# Shaping a nanobody against beta-hydroxyacyl-ACP dehydratase

This site on beta-hydroxyacyl-ACP dehydratase from Hyphomicrobiales poses a problem of mixed chemistry. Exposed backbone needs hydrogen-bond partners, nonpolar side chains offer surface to cover, and charges of both signs lie among them. All structures and binding outcomes described here come from computation and are not experimental measurements.

Target sequence: MRLEYFQMLDGIERLDTAGSICAIASVPAASSVFEGHFPGHPIVPGVLLLETMAQASGYMLLALDGFRRMPFFAKATEVNFRSFVRPGDRLSIEAERVHDGSGYVVTRGTIRRGGARVCDAQMMFRLVAFPSPELERHVRSEGVRLSFLSPAEASDG

Starting nanobody: DVQLVESGGGLVQPGGSLRLSCAASGRTFSDYAMGWFRQAPGKEREFVVAINFNGLRYDAVSLEGRFTISRDNAKNTVYLQINSLRPEDTAVYYCASTRTGNVRKLIDPEYYDYWGQGTLVTVSS

A model of the two together, with the target as the first chain:
């Protein structure tokens, strides 16, 4: 994880073609986020845990769609923060598609540490055209980093 | 060219397990995503599982997690662990390789460049 850059996922372990994903992330020992949150007591902000589940959902939807459309994070409901996440924690992030509507997808996300659930949420995404070629290239380059695309496929857009 | 050789097929009882291997030779193994397909008598080849360049796994949900793919890049080998075998798992199992990471292509046999000859798995009841 690079918290200050909102790069929340370190890797993807599995994608089920029916609509579930398993991702991994390790919380860094140091980050500028921890300097402010909180001095002497570093804790990952809950909103970044929500963003982590949203990125897992978003990349699942991108991969299943062939990177044709961008998932726009439109809503979160039933967000539960159950325990603190600290530097050095190793996280597993699971997301699953629970409803596929006309132009909308609902997912459920869960973050675990050592099998214990640390947070979970329901999220809603709109599938929209990429707003710009620059954003599409960035999203595809992240797709290569996370192994959803080959380097040659980063330029297919 | 890439050559792929499957092994580990055979006759097993229902509820048993098998581990299939796919040895790759030729071009750099790490540039390829690897897939397992199967073909039962009188049926079309169907997607089982795939693993891409750095270990991302793709599963067919219809197989209920009984099929686990792994890769060993140092040995240029892909493995398929099959657990809780059922008579309907009887098929010829094929290893294949492709350069795509795109899941919509990974599930489609037409996007695979190189194929093994297959190894027969028979589950007798």
């Amino acid at each position: 994880m690079r918290l200050e850059y909102f790069q929340m996922l370190d890797g993807i372990e599995r994608l089920d073609t029916a609509g579930s994903i398993c991702a991994i992330a390790s919380v860094p020992a140091a980050s500028s986020v921890f300097e402010g949150h909180f001095p002497g007591h570093p804790i990952v902000p809950g909103v970044l845990l929500l963003e982590t589940m949203a990125q897992a959902s978003g990349y699942m939807l991108l991969a299943l769609d062939g990177f044709r459309r961008m998932p726009f994070f439109a809503k979160a409901t039933e967000v539960n923060f159950r325990s603190f996440v600290r530097p050095g924690d190793r996280l597993s992030i699971e997301a699953e598609r629970v409803h596929d509507g006309s132009g909308y997808v609902v997912t459920r996300g869960t973050i675990r540490r050592g099998g214990a659930r640390v947070c979970d949420a329901q999220m809603m995404f709109r599938l929209v055209a990429f707003p710009s070629p620059e954003l599409e290239r960035h999203v595809r380059s992240e797709g290569v980093r996370l192994s959803f695309l080959s380097p040659a496929e980063a330029s297919d857009g | 060219d890439v050559q792929l050789v499957e092994s580990g097929g055979g006759l097993v009882q229902p509820g048993g397990s098998l581990r299939l291997s796919c040895a790759a030779s030729g071009r750099t193994f790490s540039d390829y995503a690897m897939g397992w397909f199967r073909q039962a008598p009188g049926k079309e080849r169907e997607f089982v599982v795939a693993i891409n360049f750095n270990g991302l796994r793709y599963d067919a949900v219809s197989l209920e997690g009984r099929f686990t793919i792994s890769r060993d890049n140092a040995k240029n080998t892909v493995y398929l662990q099959i657990n809780s075998l059922r008579p309907e798992d009887t098929a010829v199992y094929y290893c294949a390789s492709t350069r795509t990471g795109n899941v919509r292509k990974l599930i489609d046999p037409e996007y695979y460049d190189y194929w093994g000859q297959g190894t027969l798995v028979t589950v007798s009841s």

Numbering runs sequentially along each chain, without an antibody scheme. Target residues are labelled as such, and all others belong to the nanobody. Each mutant is made from, and compared with, the working design, meaning the best so far.

At the start, the CDR2 loop pairs with the target strand around E13 and L15 and reaches target S147. CDR3 meets target L64, F148 and E153.

## The CDR2 and CDR3 contact surfaces

Q: What happens when CDR2 takes F53->Y, G55->S, L56->Y and R57->T?

A: Predicted affinity is far lower. L56 originally rests against target I12, E13, R14, S147 and F148, while R57 pairs its backbone with target E13 and L15. The mutant cannot be placed reliably. Tyrosine may crowd the space at 56, though no single mutation can be blamed.

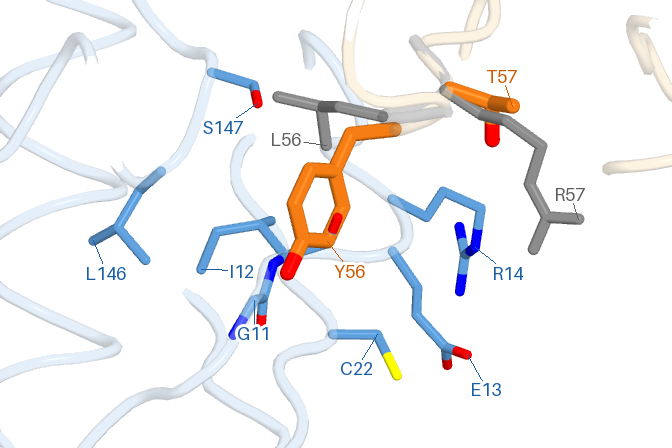
L56->Y and R57->T laid onto the working design's pose near target I12, E13 and R14, with old side chains gray, new ones orange and target residues blue. Only one of the repeated predictions is pictured each time, with dashes for its possible hydrogen bonds; the text counts only contacts that most of the models share.

Q: How do V103->Y and I107->V in CDR3 fare?

A: This mutant is inferior by the score. V103 sits against nonpolar target L15, A63 and L64, whereas I107 only grazes target T17. The new arrangement is uncertain, but a large phenol ring may fit that patch less well than compact valine.

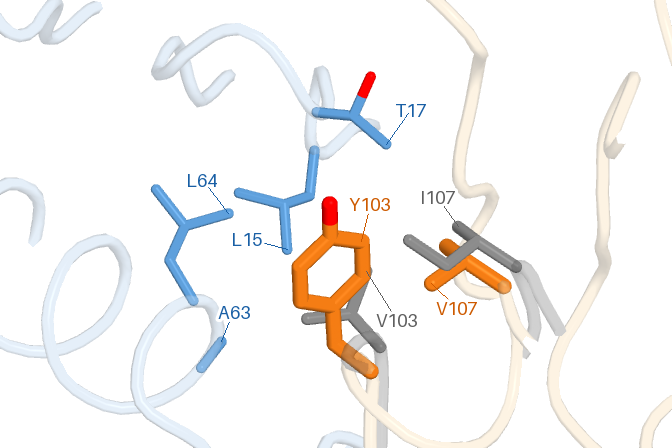
V103->Y and I107->V beside target L15, T17, A63 and L64.

Q: What about F53->S in CDR2 with R99->H in CDR3?

A: The pair is predicted to destabilize the complex greatly. F53 leans on target S150, which R99 scarcely reaches. No dependable pose emerges, although losing the broad aromatic surface at 53 is one plausible cost.

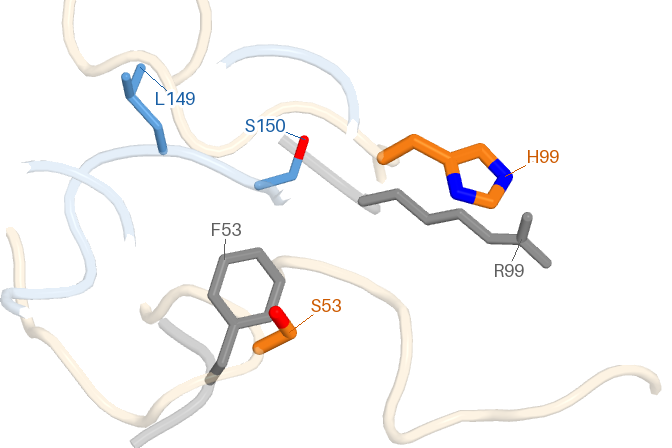
F53->S and R99->H near target L149 and S150.

Q: What follows from L56->F and D59->H in CDR2?

A: They are predicted to be very harmful. D59 lies against target R14 and pairs its backbone with target L15 and T17, along the same stretch that L56 covers. Rings at both positions might disturb this pairing, but the new contacts are unresolved.

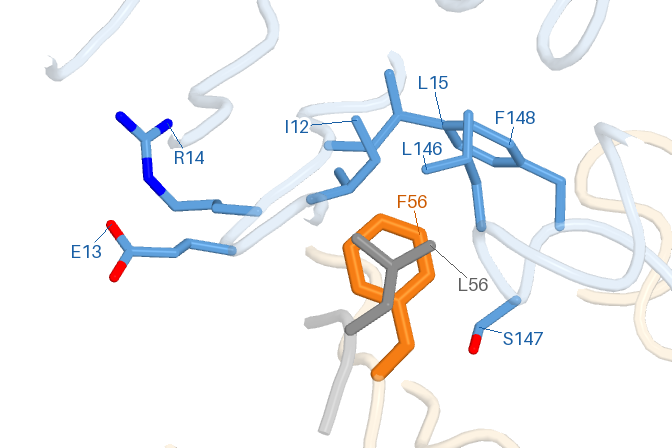
L56->F among target I12, R14, S147 and F148.

Q: What does N102->S do alone in CDR3?

A: Predicted affinity is lower. N102 bonds to target F148 backbone to backbone, which serine could also do. With no trustworthy model of the mutant complex, the contacts do not explain the loss.

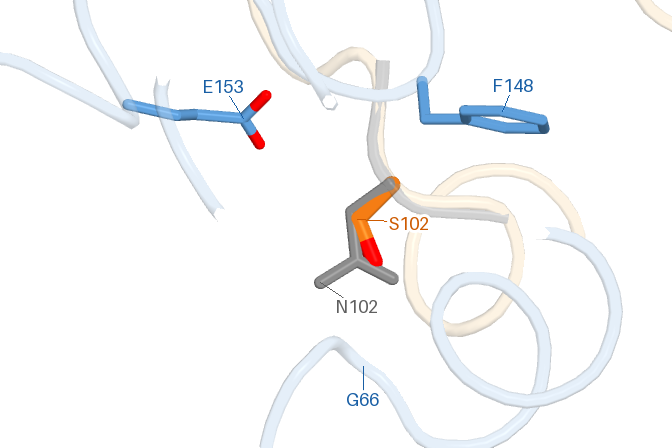
N102->S with target G66, F148 and E153.

Q: How does R57->Y in CDR2 combine with I107->L in CDR3?

A: The result is far inferior by the score. R57 holds the target strand through its backbone, and I107 is peripheral. The mutant's position is unclear. Tyrosine could alter the strand pairing indirectly, but its effect is not isolated.

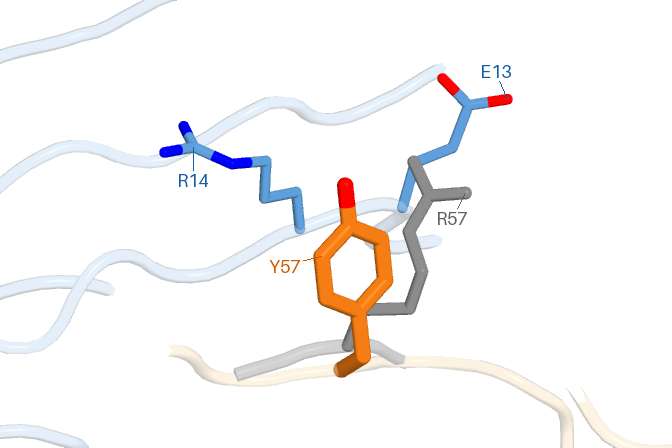
R57->Y beside target E13 and R14.

Q: What if L56->F and R57->Q in CDR2 join G101->S and I107->Y in CDR3?

A: Predicted affinity is much lower. Besides changing the strand-facing pair, this mutant replaces a glycine whose backbone bonds to target E153. It has no settled pose. Extra bulk at 56 or reduced backbone freedom at 101 could each contribute.

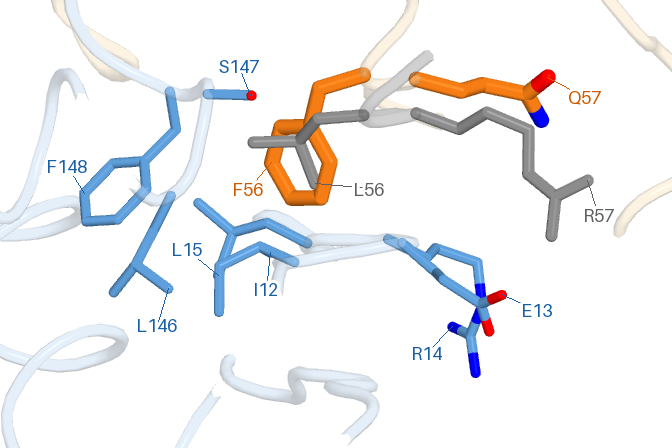
L56->F and R57->Q near target E13, R14, L15 and F148.

Q: What comes of N54->P, Y58->G and D59->A in CDR2, plus T100->L in CDR3?

A: The set is predicted to be strongly harmful. Beforehand, N54 hydrogen-bonds to target S147, Y58 covers target L15, D59 meets target R14, and T100 bonds to target E153. The new geometry is unreliable, but proline cannot donate a hydrogen bond and glycine offers no side chain for packing, so CDR2 may lose its hold.

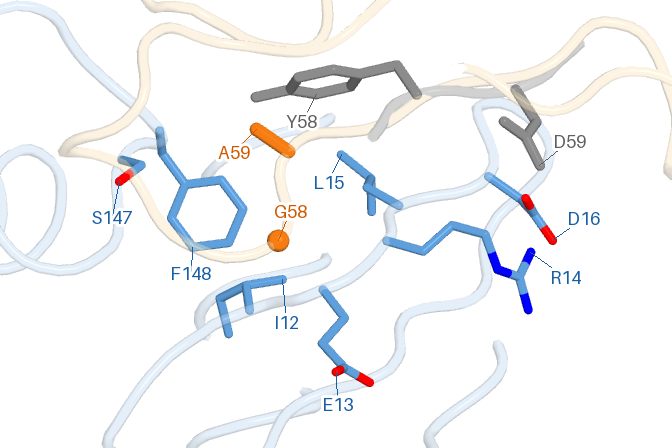
D59->A and Y58->G laid onto the working design's pose near target R14, L15 and D16.

## Around target S150 and E153

Q: What is the effect of R99->G alone in CDR3?

A: It is predicted to destabilize the complex. R99 only brushes target S150, and the mutant gives no firm pose, so direct contacts explain little. Glycine may make the loop too flexible.

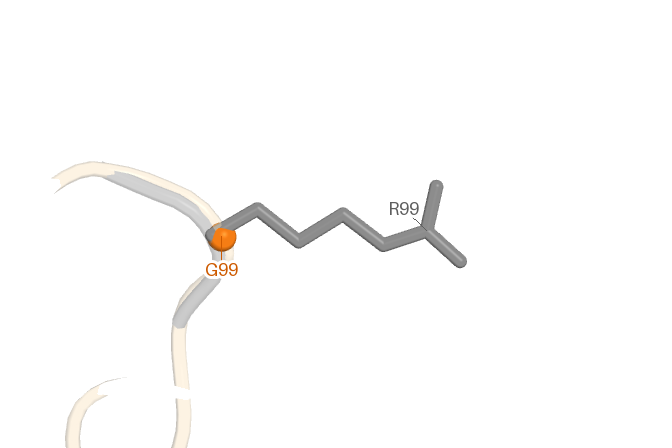
R99->G, with no target residue close enough to be drawn.

Q: And T100->D, next along the loop?

A: Predicted affinity is far lower. T100 hydrogen-bonds to target E153, so aspartate would bring a negative charge toward another. Repulsion is a reasonable inference, although no reliable structure confirms it.

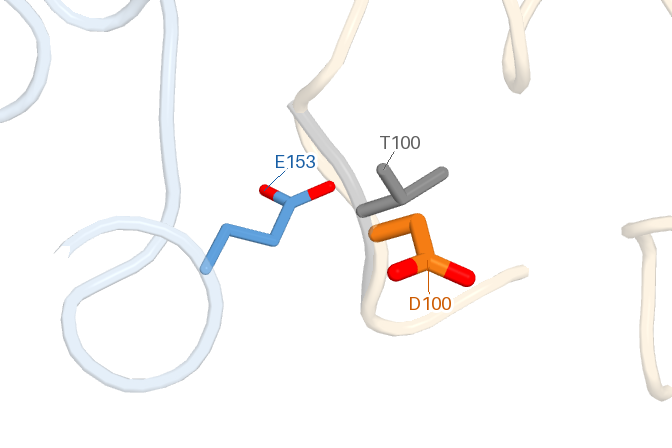
T100->D beside target E153.

Q: How do L56->I in CDR2 and T100->L in CDR3 fare together?

A: They are predicted to stabilize the complex, and both enter the working design. I56 keeps a narrower contact, with target I12 and S147, while L100 packs against target E153 in place of the hydrogen bond. That glutamate gains a salt bridge with K105 and a bond to the backbone of N102. N102 also meets target L149, while V103 leaves target L64. Leucine may free the carboxylate for other partners, but neither mutation is tested alone.

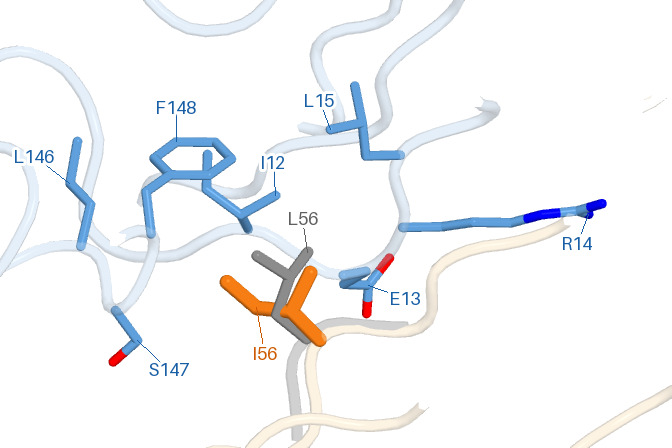
L56->I among target I12, R14, S147 and F148.

## The target loops around S147 and G66

Q: What happens with F53->Y, Y58->E and D59->G in CDR2, plus N102->S in CDR3?

A: This mutant is markedly inferior by the score. The original residues contact target S150, L15, R14 and F148, respectively, and their replacements cannot be located with confidence. Putting charged glutamate where Y58 covers a leucine is a plausible cause, though unproven.

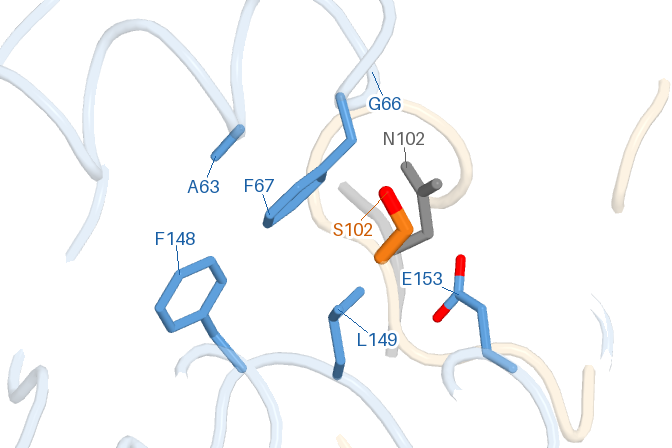
N102->S near target F148, L149 and E153.

Q: What about N52->S and N54->R in CDR2, with N102->S and R104->Q in CDR3?

A: Predicted affinity is far higher, and all four are carried forward. S52 hydrogen-bonds to target S147, whose backbone N52 previously bound. The longer R54 gives up a bond to target S147 but still lies against it, and reaches the backbone of target R145.

S102 keeps the backbone bonds to target F148 and E153 and adds a side-chain bond to that glutamate, while packing on target L149 passes to F53. Q104 sheds arginine's packing on target L64, D65 and G66 and bonds to the backbone of target A63 as well as L64. Elsewhere, I56 trades target S147 for target R14 and F148, and D59 loses its bonds to target T17.

Better-matched polar side chains may explain the gain, but the credit belongs to the set. N102->S is predicted to be harmful alone in the starting design, so its value may depend on its neighbours.

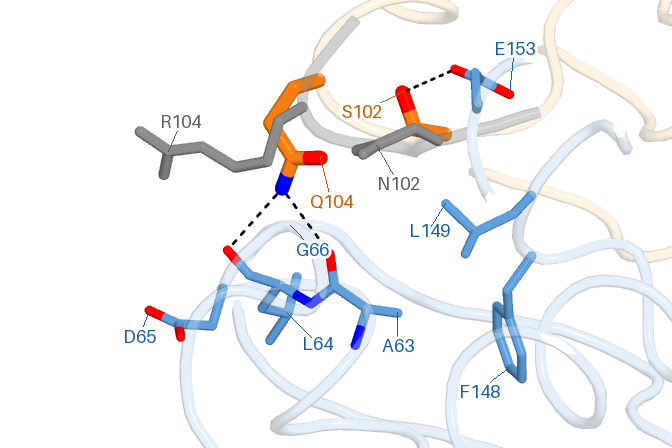
R104->Q and N102->S with target A63, L64, F148 and E153.

Q: What do R54->F in CDR2 and R99->S in CDR3 bring?

A: They are predicted to destabilize the complex severely. Phenylalanine cannot reproduce the side-chain bond from R54 to the backbone of target R145, and replacing R99, at the fringe of the interface, may affect loop shape. Without a credible pose, both remain possibilities.

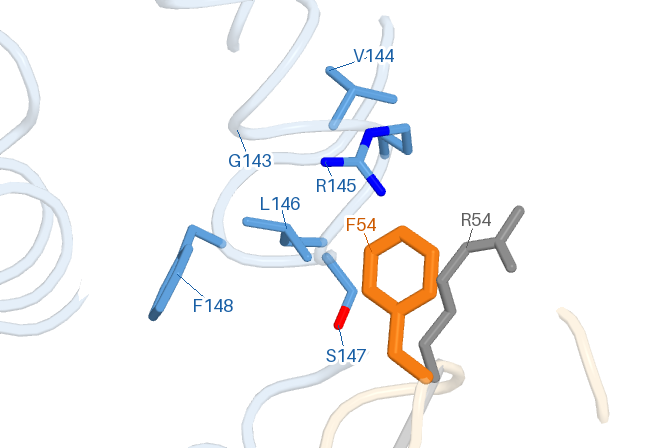
R54->F laid onto the working design's pose near target R145, L146 and S147.

## The target strand at R14 and L15

Q: What does D59->G do alone in CDR2?

A: It is predicted to be helpful and joins the working design. By now D59 only rests against target R14, and G59 makes just a glancing contact with target L15. No added bond explains the gain. Glycine may relax the backbone or remove an unfavorable charge, since D59 lies near target D16 in the starting design.

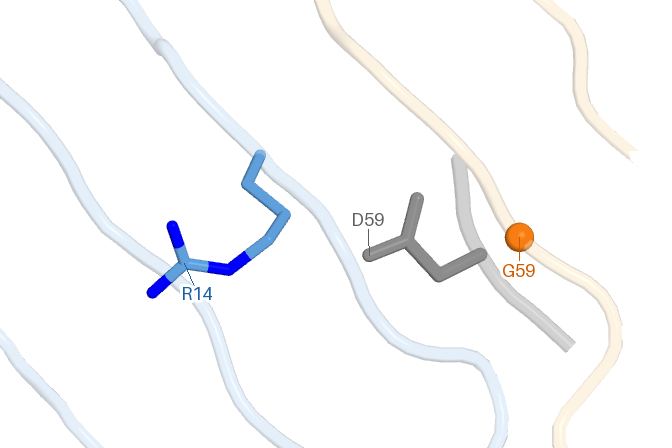
D59->G beside target R14.

Q: What about the neighbouring Y58->R?

A: Predicted affinity is much lower, so Y58 stays. Its ring covers target L15, and the arginine mutant has no well-defined placement. A flexible, charged side chain probably makes a poor cover for this nonpolar spot, which fits the losses in the mutants carrying glycine or glutamate here.

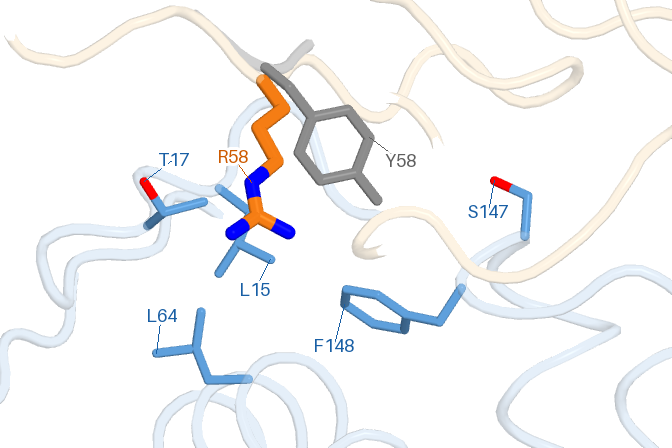
Y58->R laid onto the working design's pose near target L15, T17 and L64.

## The whole interface

The best design carries N52->S, N54->R, L56->I, D59->G, T100->L, N102->S and R104->Q. It is far superior to the start by the score, and its interface is modelled with confidence.

Final sequence: DVQLVESGGGLVQPGGSLRLSCAASGRTFSDYAMGWFRQAPGKEREFVVAISFRGIRYGAVSLEGRFTISRDNAKNTVYLQINSLRPEDTAVYYCASTRLGSVQKLIDPEYYDYWGQGTLVTVSS

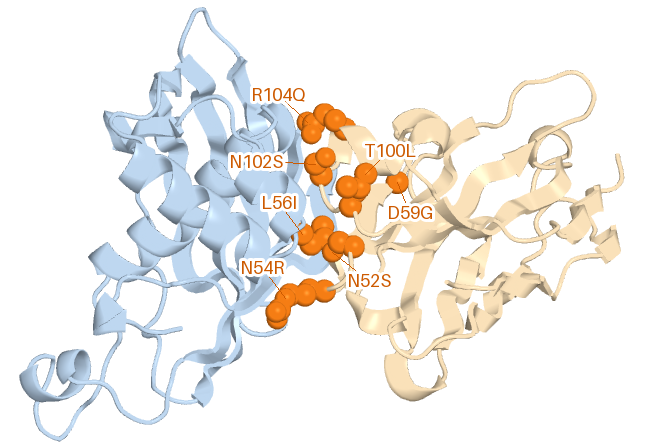
The final complex, with the target pale blue, the nanobody pale orange and side chains that differ from the start as orange spheres.

The predictions favor a binder anchored by backbone pairing, from R57 to target E13 and L15 and from S102 to target F148. Nonpolar surfaces surround these bonds: aliphatic I56 on target I12 and F148, aromatic Y58 and compact V103 on target L15, and F53 across target S147, L149 and S150.

They also favor hydrogen-bonding side chains of suitable reach, short at 52 and 102 and longer at 54 and 104, where the partner is target backbone. Target E153 is met by uncharged L100, the backbone of G101, S102 and positive K105. Glycine suits position 59 once the other changes are present.

The clearest things to avoid, according to single mutations, are aspartate at 100, arginine at 58 and glycine at 99. Aromatic rings at 56 or 103 and replacements for F53 or R57 also look unfavorable, though that evidence comes only from combined mutations.